Mutating a nanobody against a Bacillota acyl carrier protein

The target, acyl carrier protein from Bacillota: MLQGGESMDAKEIYAKLNELVAEKTGGQQVAPDTNLADLGLDSLDRADVMMRIEDEFSIQFTEEEMTGIATLSDLEKCIEKKLAD

The starting nanobody, numbered sequentially rather than by an antibody scheme: QVQLVESGGSLVQPGGSLRLSCAASGRTSSIKVMGWFRQAPGKEREFVAAIVLKWSMTNYADSAKGRFTLSRDNTKNTVYLQMNSLKPDDTAVYYCAASEGGSIYRTPNDDGYWGQGTQVTVSS

In silico complex, binder last:
């Protein structure tokens, strides 16, 4: 009950991430191991997505965390960690 | 409500270097991205480089990669564009830009602030 009603699981987080990234990719689905740079996103597009994610999930990414995120999976794992705080 | 002041534009020979400065003043607390655009005679204004202040993330146009470095003053809203290996094609008016949004698109937008520009001329 606690897990299902009060937090997002990985599947839900991936769904939200694909929605936000789709605006930049023309709607294509992105696999978890995809390097975000390979989607045609430059660092400004990536920063824009990251700021939207901060707003969507009410979280804050540090500069160190930003340097560690390369794939959609990296991003999802970071979000899960911050939501568990 | 935000004012941007560029400096450092000059005449230099091909292969030379210049450092441009942009200082932001006024209501700067909401500024999230600062960067540089340029406009050569007869061309549209084009993106050069930008930095996302919160994360110090930088992005460069293809024409600037490897030659230009964008950095910021750690203590204030001042950014610098170090331009090395300058070519005649780099001749342009360089404009500082700032945005309260999460992105500076490669074209100007209505939410941005702009400086007056500083002339860079690369000629022998």
């Amino acid at each position: 009950m606690l897990q299902g009603g009060e937090s997002m699981d990985a599947k839900e987080i991936y769904a939200k991430l694909n929605e936000l990234v789709a605006e930049k990719t023309g709607g294509q689905q992105v696999a978890p191991d995809t390097n975000l740079a390979d989607l045609g996103l430059d660092s400004l597009d990536r920063a824009d997505v990251m700021m939207r994610i901060e707003d969507e999930f009410s979280i804050q990414f540090t500069e160190e965390e930003m340097t560690g995120i390369a794939t959609l999976s990296d991003l999802e794992k970071c979000i899960e960690k911050k939501l568990a705080d | 409500q935000v004012q941007l002041v560029e400096s450092g534009g000059s005449l230099v020979q091909p292969g030379g270097s210049l450092r441009l400065s942009c200082a932001a003043s006024g209501r700067t607390s909401s500024i999230k991205v600062m960067g540089w655009f340029r406009q050569a005679p007869g061309k549209e204004r084009e993106f050069v480089a930008a930095i996302v202040l919160k994360w110090s993330m930088t992005n460069y146009a293809d024409s600037a990669k490897g030659r230009f470095t964008l950095s910021r003053d750690n203590t204030k809203n001042t950014v610098y564009l170090q331009m090395n290996s300058l070519k005649p094609d780099d001749t342009a008016v360089y404009y500082c830009a700032a945005s309260e949004g999460g992105s500076i698109y490669r074209t100007p937008n209505d939410d941005g602030y702009w400086g007056q520009g500083t002339q860079v001329t690369v000629s022998s």

Every structure and every effect on binding described here was computed, and none was measured.

Step 1. The first mutation was S103G, in the binder's CDR3, where the serine only grazed target D48. Placed in the starting design, it left predicted binding where it was. The glycine made no lasting contact, so the serine side chain had probably contributed little. The starting design remained the running best.

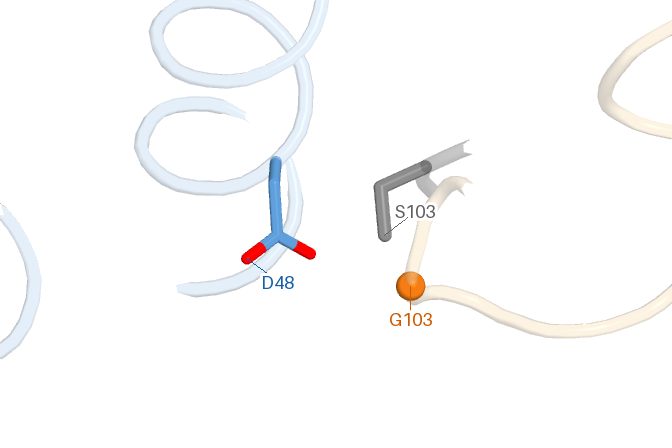
S103G beside target D48, with the old side chain in gray, the new one in orange and target residues in blue. Only one of the repeated predictions is pictured each time, with dashes for its possible hydrogen bonds; the text follows the consensus of the predictions, so the two can differ.

Step 2. G102V changed the neighboring CDR3 glycine, which brushed target L44 and D48. The prediction was a better binder. The valine rested against D48, and its small branched side chain probably filled space along the target helix that glycine had left empty. This became the running best.

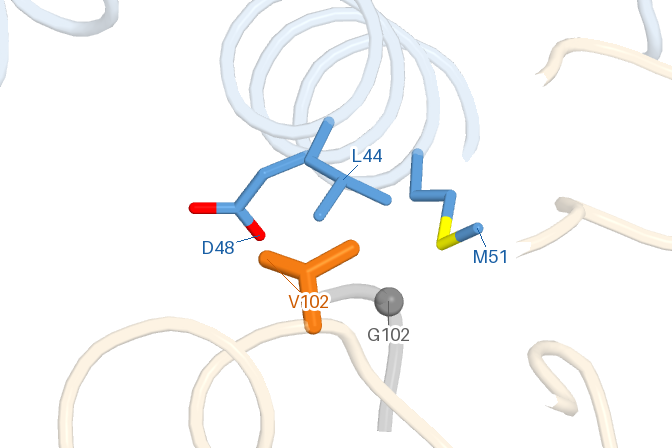
G102V with target L44, D48 and M51.

Step 3. W55E replaced a CDR2 tryptophan that lay against target A47, M50, M51, E54, F61 and M66 and hydrogen-bonded to the F61 backbone. Under this mutation, predicted binding was far worse. The glutamate touched only target E63 and M66. Binder K32 gained a salt bridge to target D55, among other new contacts, but binder M57 lost target R46 and A47. A charged side chain was probably a poor substitute for a broad ring on this largely hydrophobic patch, especially with acidic residues nearby. It was dropped.

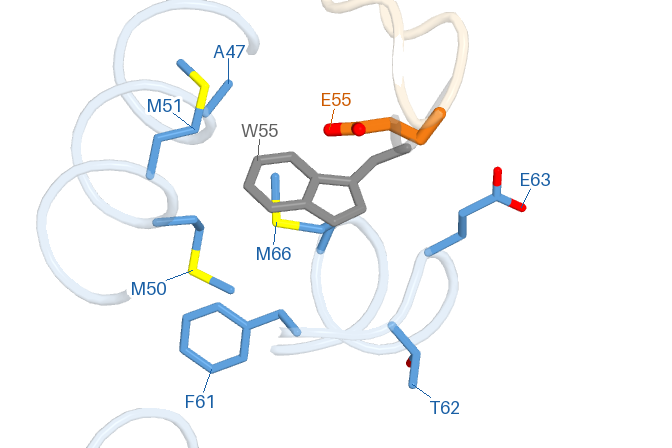
W55E with target A47, M50, M51, F61, E63 and M66.

Step 4. W55T+S56G+N59T changed the same tryptophan, a serine that skimmed target E63, and an asparagine that hydrogen-bonded to target D42 and S43 and touched L44. Together these CDR2 mutations shifted predicted binding very unfavorably. The complex could not be modelled reliably, so there were no new contacts to interpret. Losing the tryptophan was a plausible cause, though the other mutations could have contributed. None was kept.

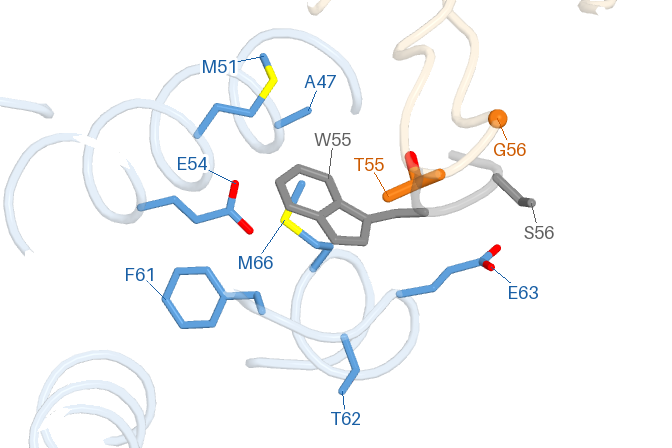
W55T and S56G with target A47, M51, E54, F61, E63 and M66.

Step 5. K32M+V33F+N59F combined two CDR1 mutations with one in CDR2. Binder K32 leaned on target M51, V33 just reached it, and N59 made its hydrogen bonds to target D42 and S43. The result was probably a worse binder, according to the prediction. M32 and F33 both contacted M51, while F59 lay against S43 and L44 without the hydrogen bonds. Target L44 gained binder Y105 but lost F47 and A50. Trading polar contacts for bulk may have hurt, but no mutation was isolated. The running best stood.

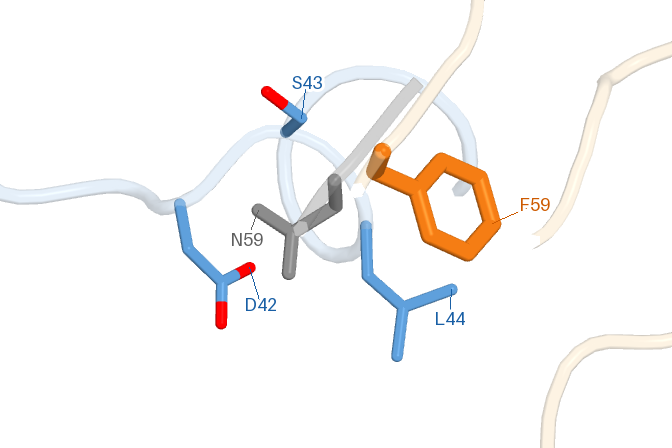
N59F with target D42, S43 and L44.

Step 6. V52Y changed a CDR2 valine that sat against target A47. Under V52Y, computed binding was far worse. The tyrosine reached A47, D48 and M51, but binder W55 lost target F61, and binder F47 and R106 lost target L44. The ring was probably too large for this spot and displaced its neighbors, so touching more of the target did not mean fitting it better. The valine stayed.

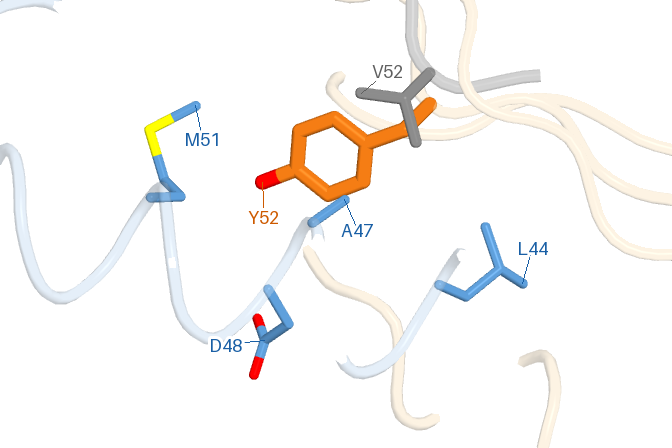
V52Y with target L44, A47, D48 and M51.

Step 7. W55R+T58I+Y105V replaced the CDR2 tryptophan, a CDR2 threonine whose backbone hydrogen-bonded to target S43, and a CDR3 tyrosine at the fringe of target L44. In the running best, the set moved predicted binding sharply in the unfavorable direction. No dependable binding geometry emerged. Arginine is long, but probably could not stand in for an indole ring on the methionine-rich patch; the other mutations' share was unknown. The set was discarded.

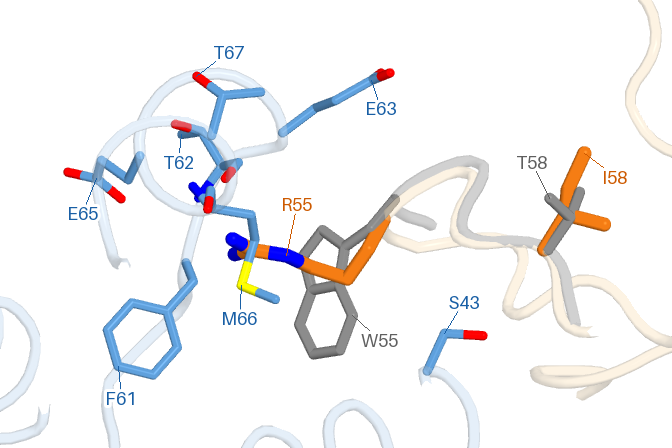
W55R and T58I, laid onto the earlier design's pose, with target S43, F61, E63 and M66.

Step 8. W55F put a different aromatic in place of the tryptophan that spanned the target patch from A47 to M66. The prediction was a much worse binder. Phenylalanine kept only target F61 and M66, although binder V52 picked up M51. With a smaller ring and no NH to donate to the F61 backbone, it suggested that aromatic character alone was not enough. W55 was retained.

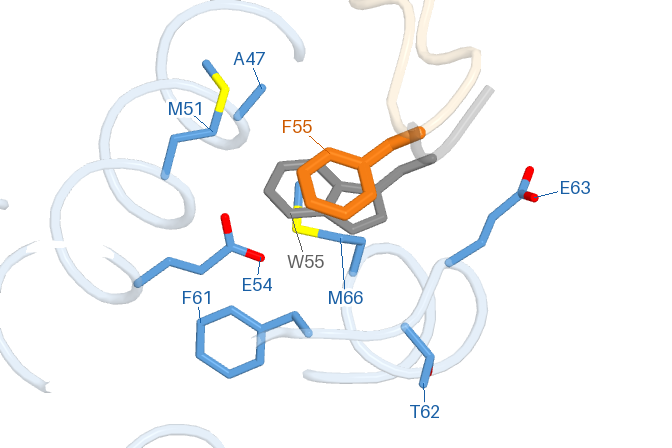
W55F with target A47, M51, E54, F61 and M66.

Step 9. V102I+I104K+R106K fell entirely in CDR3. Binder V102 rested on target D48, I104 had no consistent partner, and R106 formed salt bridges with target D42 and D45 while touching L44. Under these mutations, predicted binding was better. I102 spread across L44, A47, D48 and M51, K104 still had no partner, and K106 kept D42 and L44 but not D45. Binder F47 also lost L44. Wider packing or added positive charge near an acidic target could have helped, but this step could not separate them. All three were carried into the new running best.

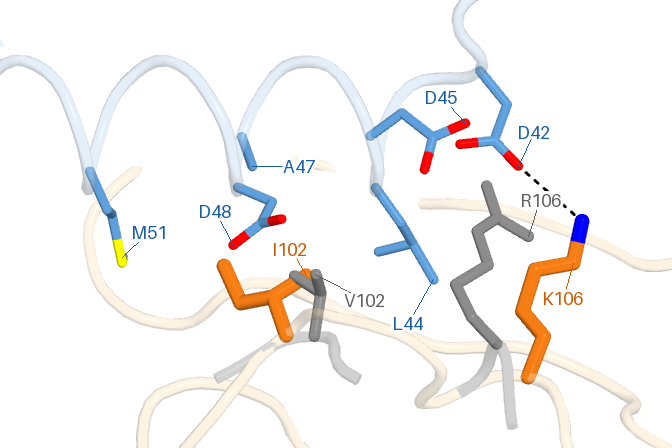
V102I and R106K with target D42, L44, D45, A47, D48 and M51.

Step 10. A50S+I102P+Y105H altered binder residues that all touched target L44: A50 from CDR2, and I102 and Y105 from CDR3. The combination shifted computed binding unfavorably. S50 hardly reached L44, H105 lost steady contact, and P102 kept only A47, D48 and M51. Binder N59 also lost L44 and its hydrogen bond to target S43. Stripping the hydrophobic cover from L44 was the likely cost, though no single mutation could be blamed. None was carried forward.

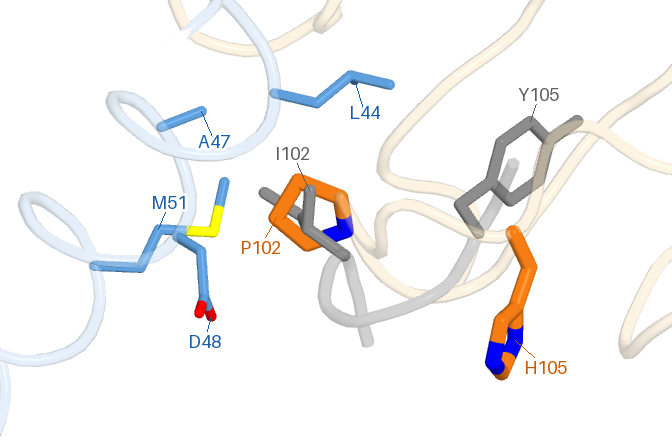
I102P and Y105H with target L44, A47, D48 and M51.

Step 11. D111I changed a CDR3 aspartate with no lasting target contact. It was predicted to be a roughly neutral change. The isoleucine found no partner either, and removing a negative charge away from the interface apparently mattered little. The running best was unchanged.

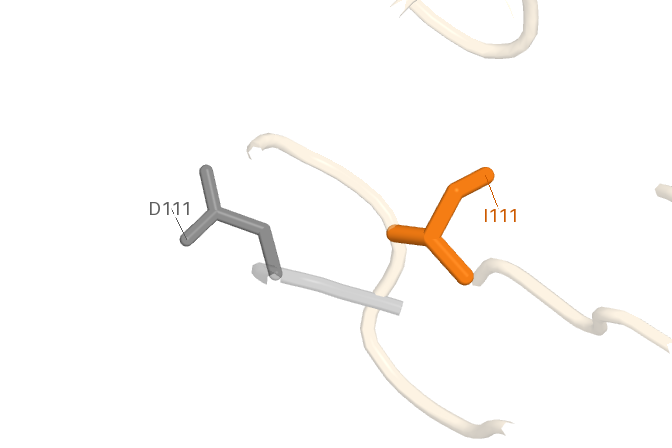
D111I, with no target residue close enough to be drawn.

Step 12. In K32N+E100S+I102V, binder K32 had touched target M51, E100 in CDR3 had no regular partner, and I102 had covered target L44, A47, D48 and M51. Under this set, modelled binding was essentially unaffected. N32 still met M51, S100 stayed free, and V102 held L44 and M51 while binder S103 took up D48. Barring effects that cancelled, neither the lysine's charge nor the isoleucine's extra carbon seemed essential. The set was not adopted.

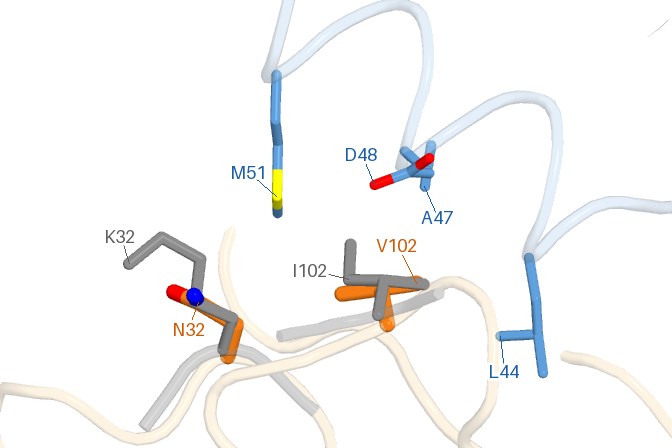
I102V and K32N with target L44, A47, D48 and M51.

Step 13. I102Y replaced the same CDR3 isoleucine, which lay along the target helix from L44 to M51. Placed in the running best, it shifted predicted binding strongly for the worse. The tyrosine kept A47, D48 and M51 but lost L44. Binder A50 and N59 lost L44 as well, and the N59 hydrogen bond to target S43 disappeared. As at position 52, a large ring seemed to pry nearby contacts apart. I102 stayed.

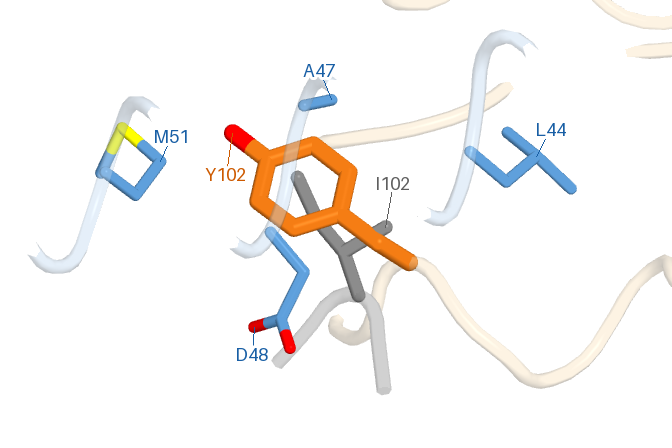
I102Y with target L44, A47, D48 and M51.

Step 14. W55V+S56H+I102F changed the tryptophan on the target's M50, M51 and M66 patch, the serine skimming target E63, and the isoleucine over target L44 to M51. The computed verdict was a far worse binder. V55 touched only E63 and M66, and F102 missed L44. H56 gained hydrogen bonds to E63 and binder M57 reached target T67, but binder K54 and N59 lost their hydrogen bonds to target Q60 and S43. The new contacts probably could not offset changes at 55 and 102 resembling those that had hurt singly. The variant was set aside.

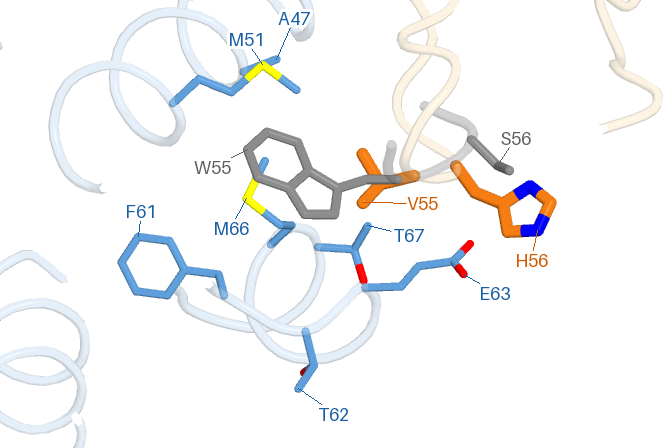
W55V and S56H with target A47, M51, F61, E63, M66 and T67.

Step 15. V52L+W55F+T58Y changed the CDR2 valine on target A47, the tryptophan beside it, and the threonine whose backbone bonded to target S43. Under this combination, predicted binding was far worse. The model gave no trustworthy placement of the nanobody. W55F alone had been very costly in step 8 and may have sufficed here, so little could be learned about the other two. None was kept.

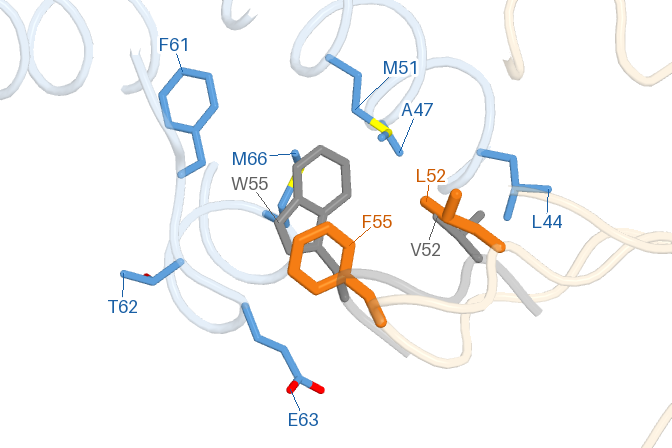
W55F and V52L with target L44, A47, M51, F61 and M66.

Step 16. I102V+S103G+D110Y changed the CDR3 isoleucine over target L44 to M51, a serine glancing off target D48 and R52, and an aspartate with no stable contact. In the running best, these left predicted binding about where it was. V102 touched L44, D48 and M51, G103 grazed target K24 and D48, and Y110 found no partner. Positions 103 and 110 appeared peripheral. The running best carried on.

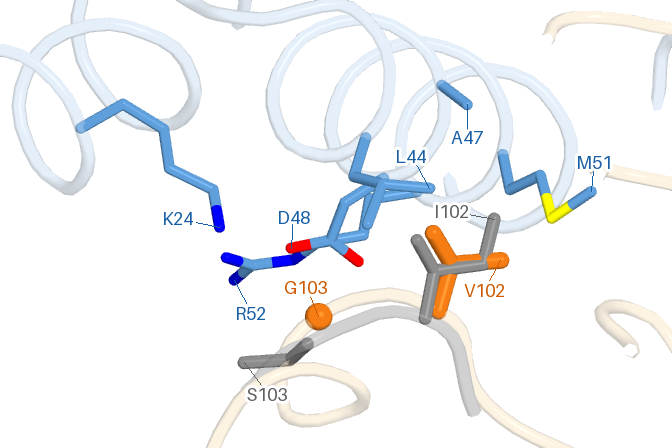
I102V and S103G with target K24, L44, A47, D48, M51 and R52.

Step 17. I102V on its own replaced the isoleucine that contacted target L44, A47, D48 and M51. The prediction was a neutral change, and I102 was kept. Valine held only L44 and M51, which seemed to be enough. This suggested that the gain in step 9 owed more to I104K, R106K or both than to the isoleucine. The contacts did not explain that gain, although longer-range attraction to the acidic target was a possibility.

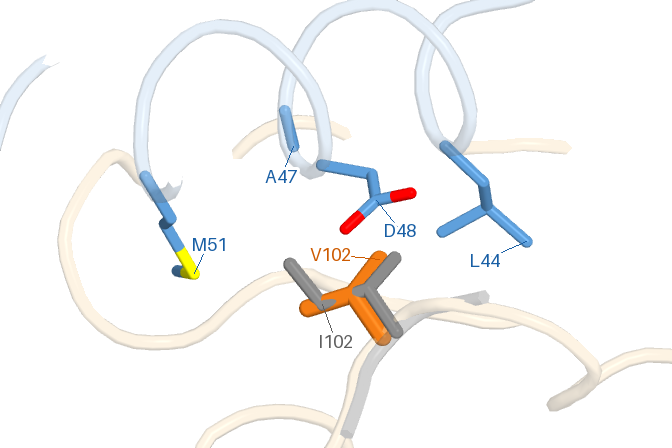
I102V with target L44, A47, D48 and M51.

The best design overall came from step 9. It carried G102I+I104K+R106K relative to the start and was predicted to bind far better, with a confidently modelled interface.

Its sequence: QVQLVESGGSLVQPGGSLRLSCAASGRTSSIKVMGWFRQAPGKEREFVAAIVLKWSMTNYADSAKGRFTLSRDNTKNTVYLQMNSLKPDDTAVYYCAASEGISKYKTPNDDGYWGQGTQVTVSS

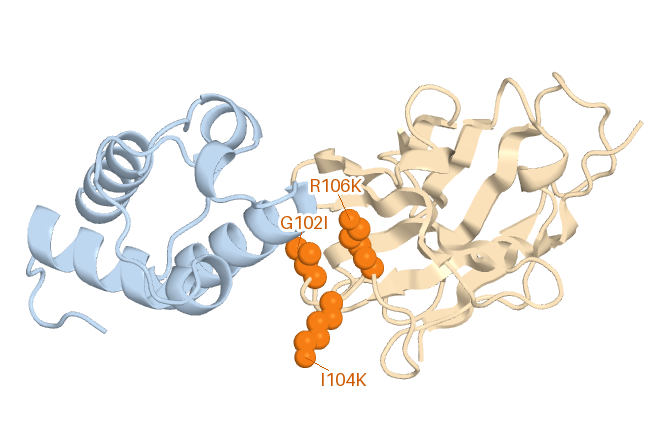
The whole final complex, with the target in pale blue, the binder in pale orange and the side chains that differ from the start as orange spheres.

For this target, the predictions favored above all a tryptophan at binder position 55, covering target A47, M50, M51, E54 and M66 and hydrogen-bonding to the F61 backbone. Every variant without it fared far worse, even with phenylalanine. They also favored compact aliphatic side chains along the helix: valine at binder 52 against target A47, and valine or isoleucine at 102, which in the best design reached L44 and M51. Tyrosine was very costly at either position.

Around that core, the favored design covered target L44 with binder A50, N59, Y105 and K106. Its polar links ran from binder K54 to target E54 and Q60, from N59 and the T58 backbone to target S43, and from K106 to target D42, though these were never tested singly. Lysines at 104 and 106 were favored together, while 103 and 111, and probably 32, 100 and 110, tolerated the changes tried. The predictions argued against replacing W55, wedging large rings against the helix, and loosening the contacts around target S43 and L44.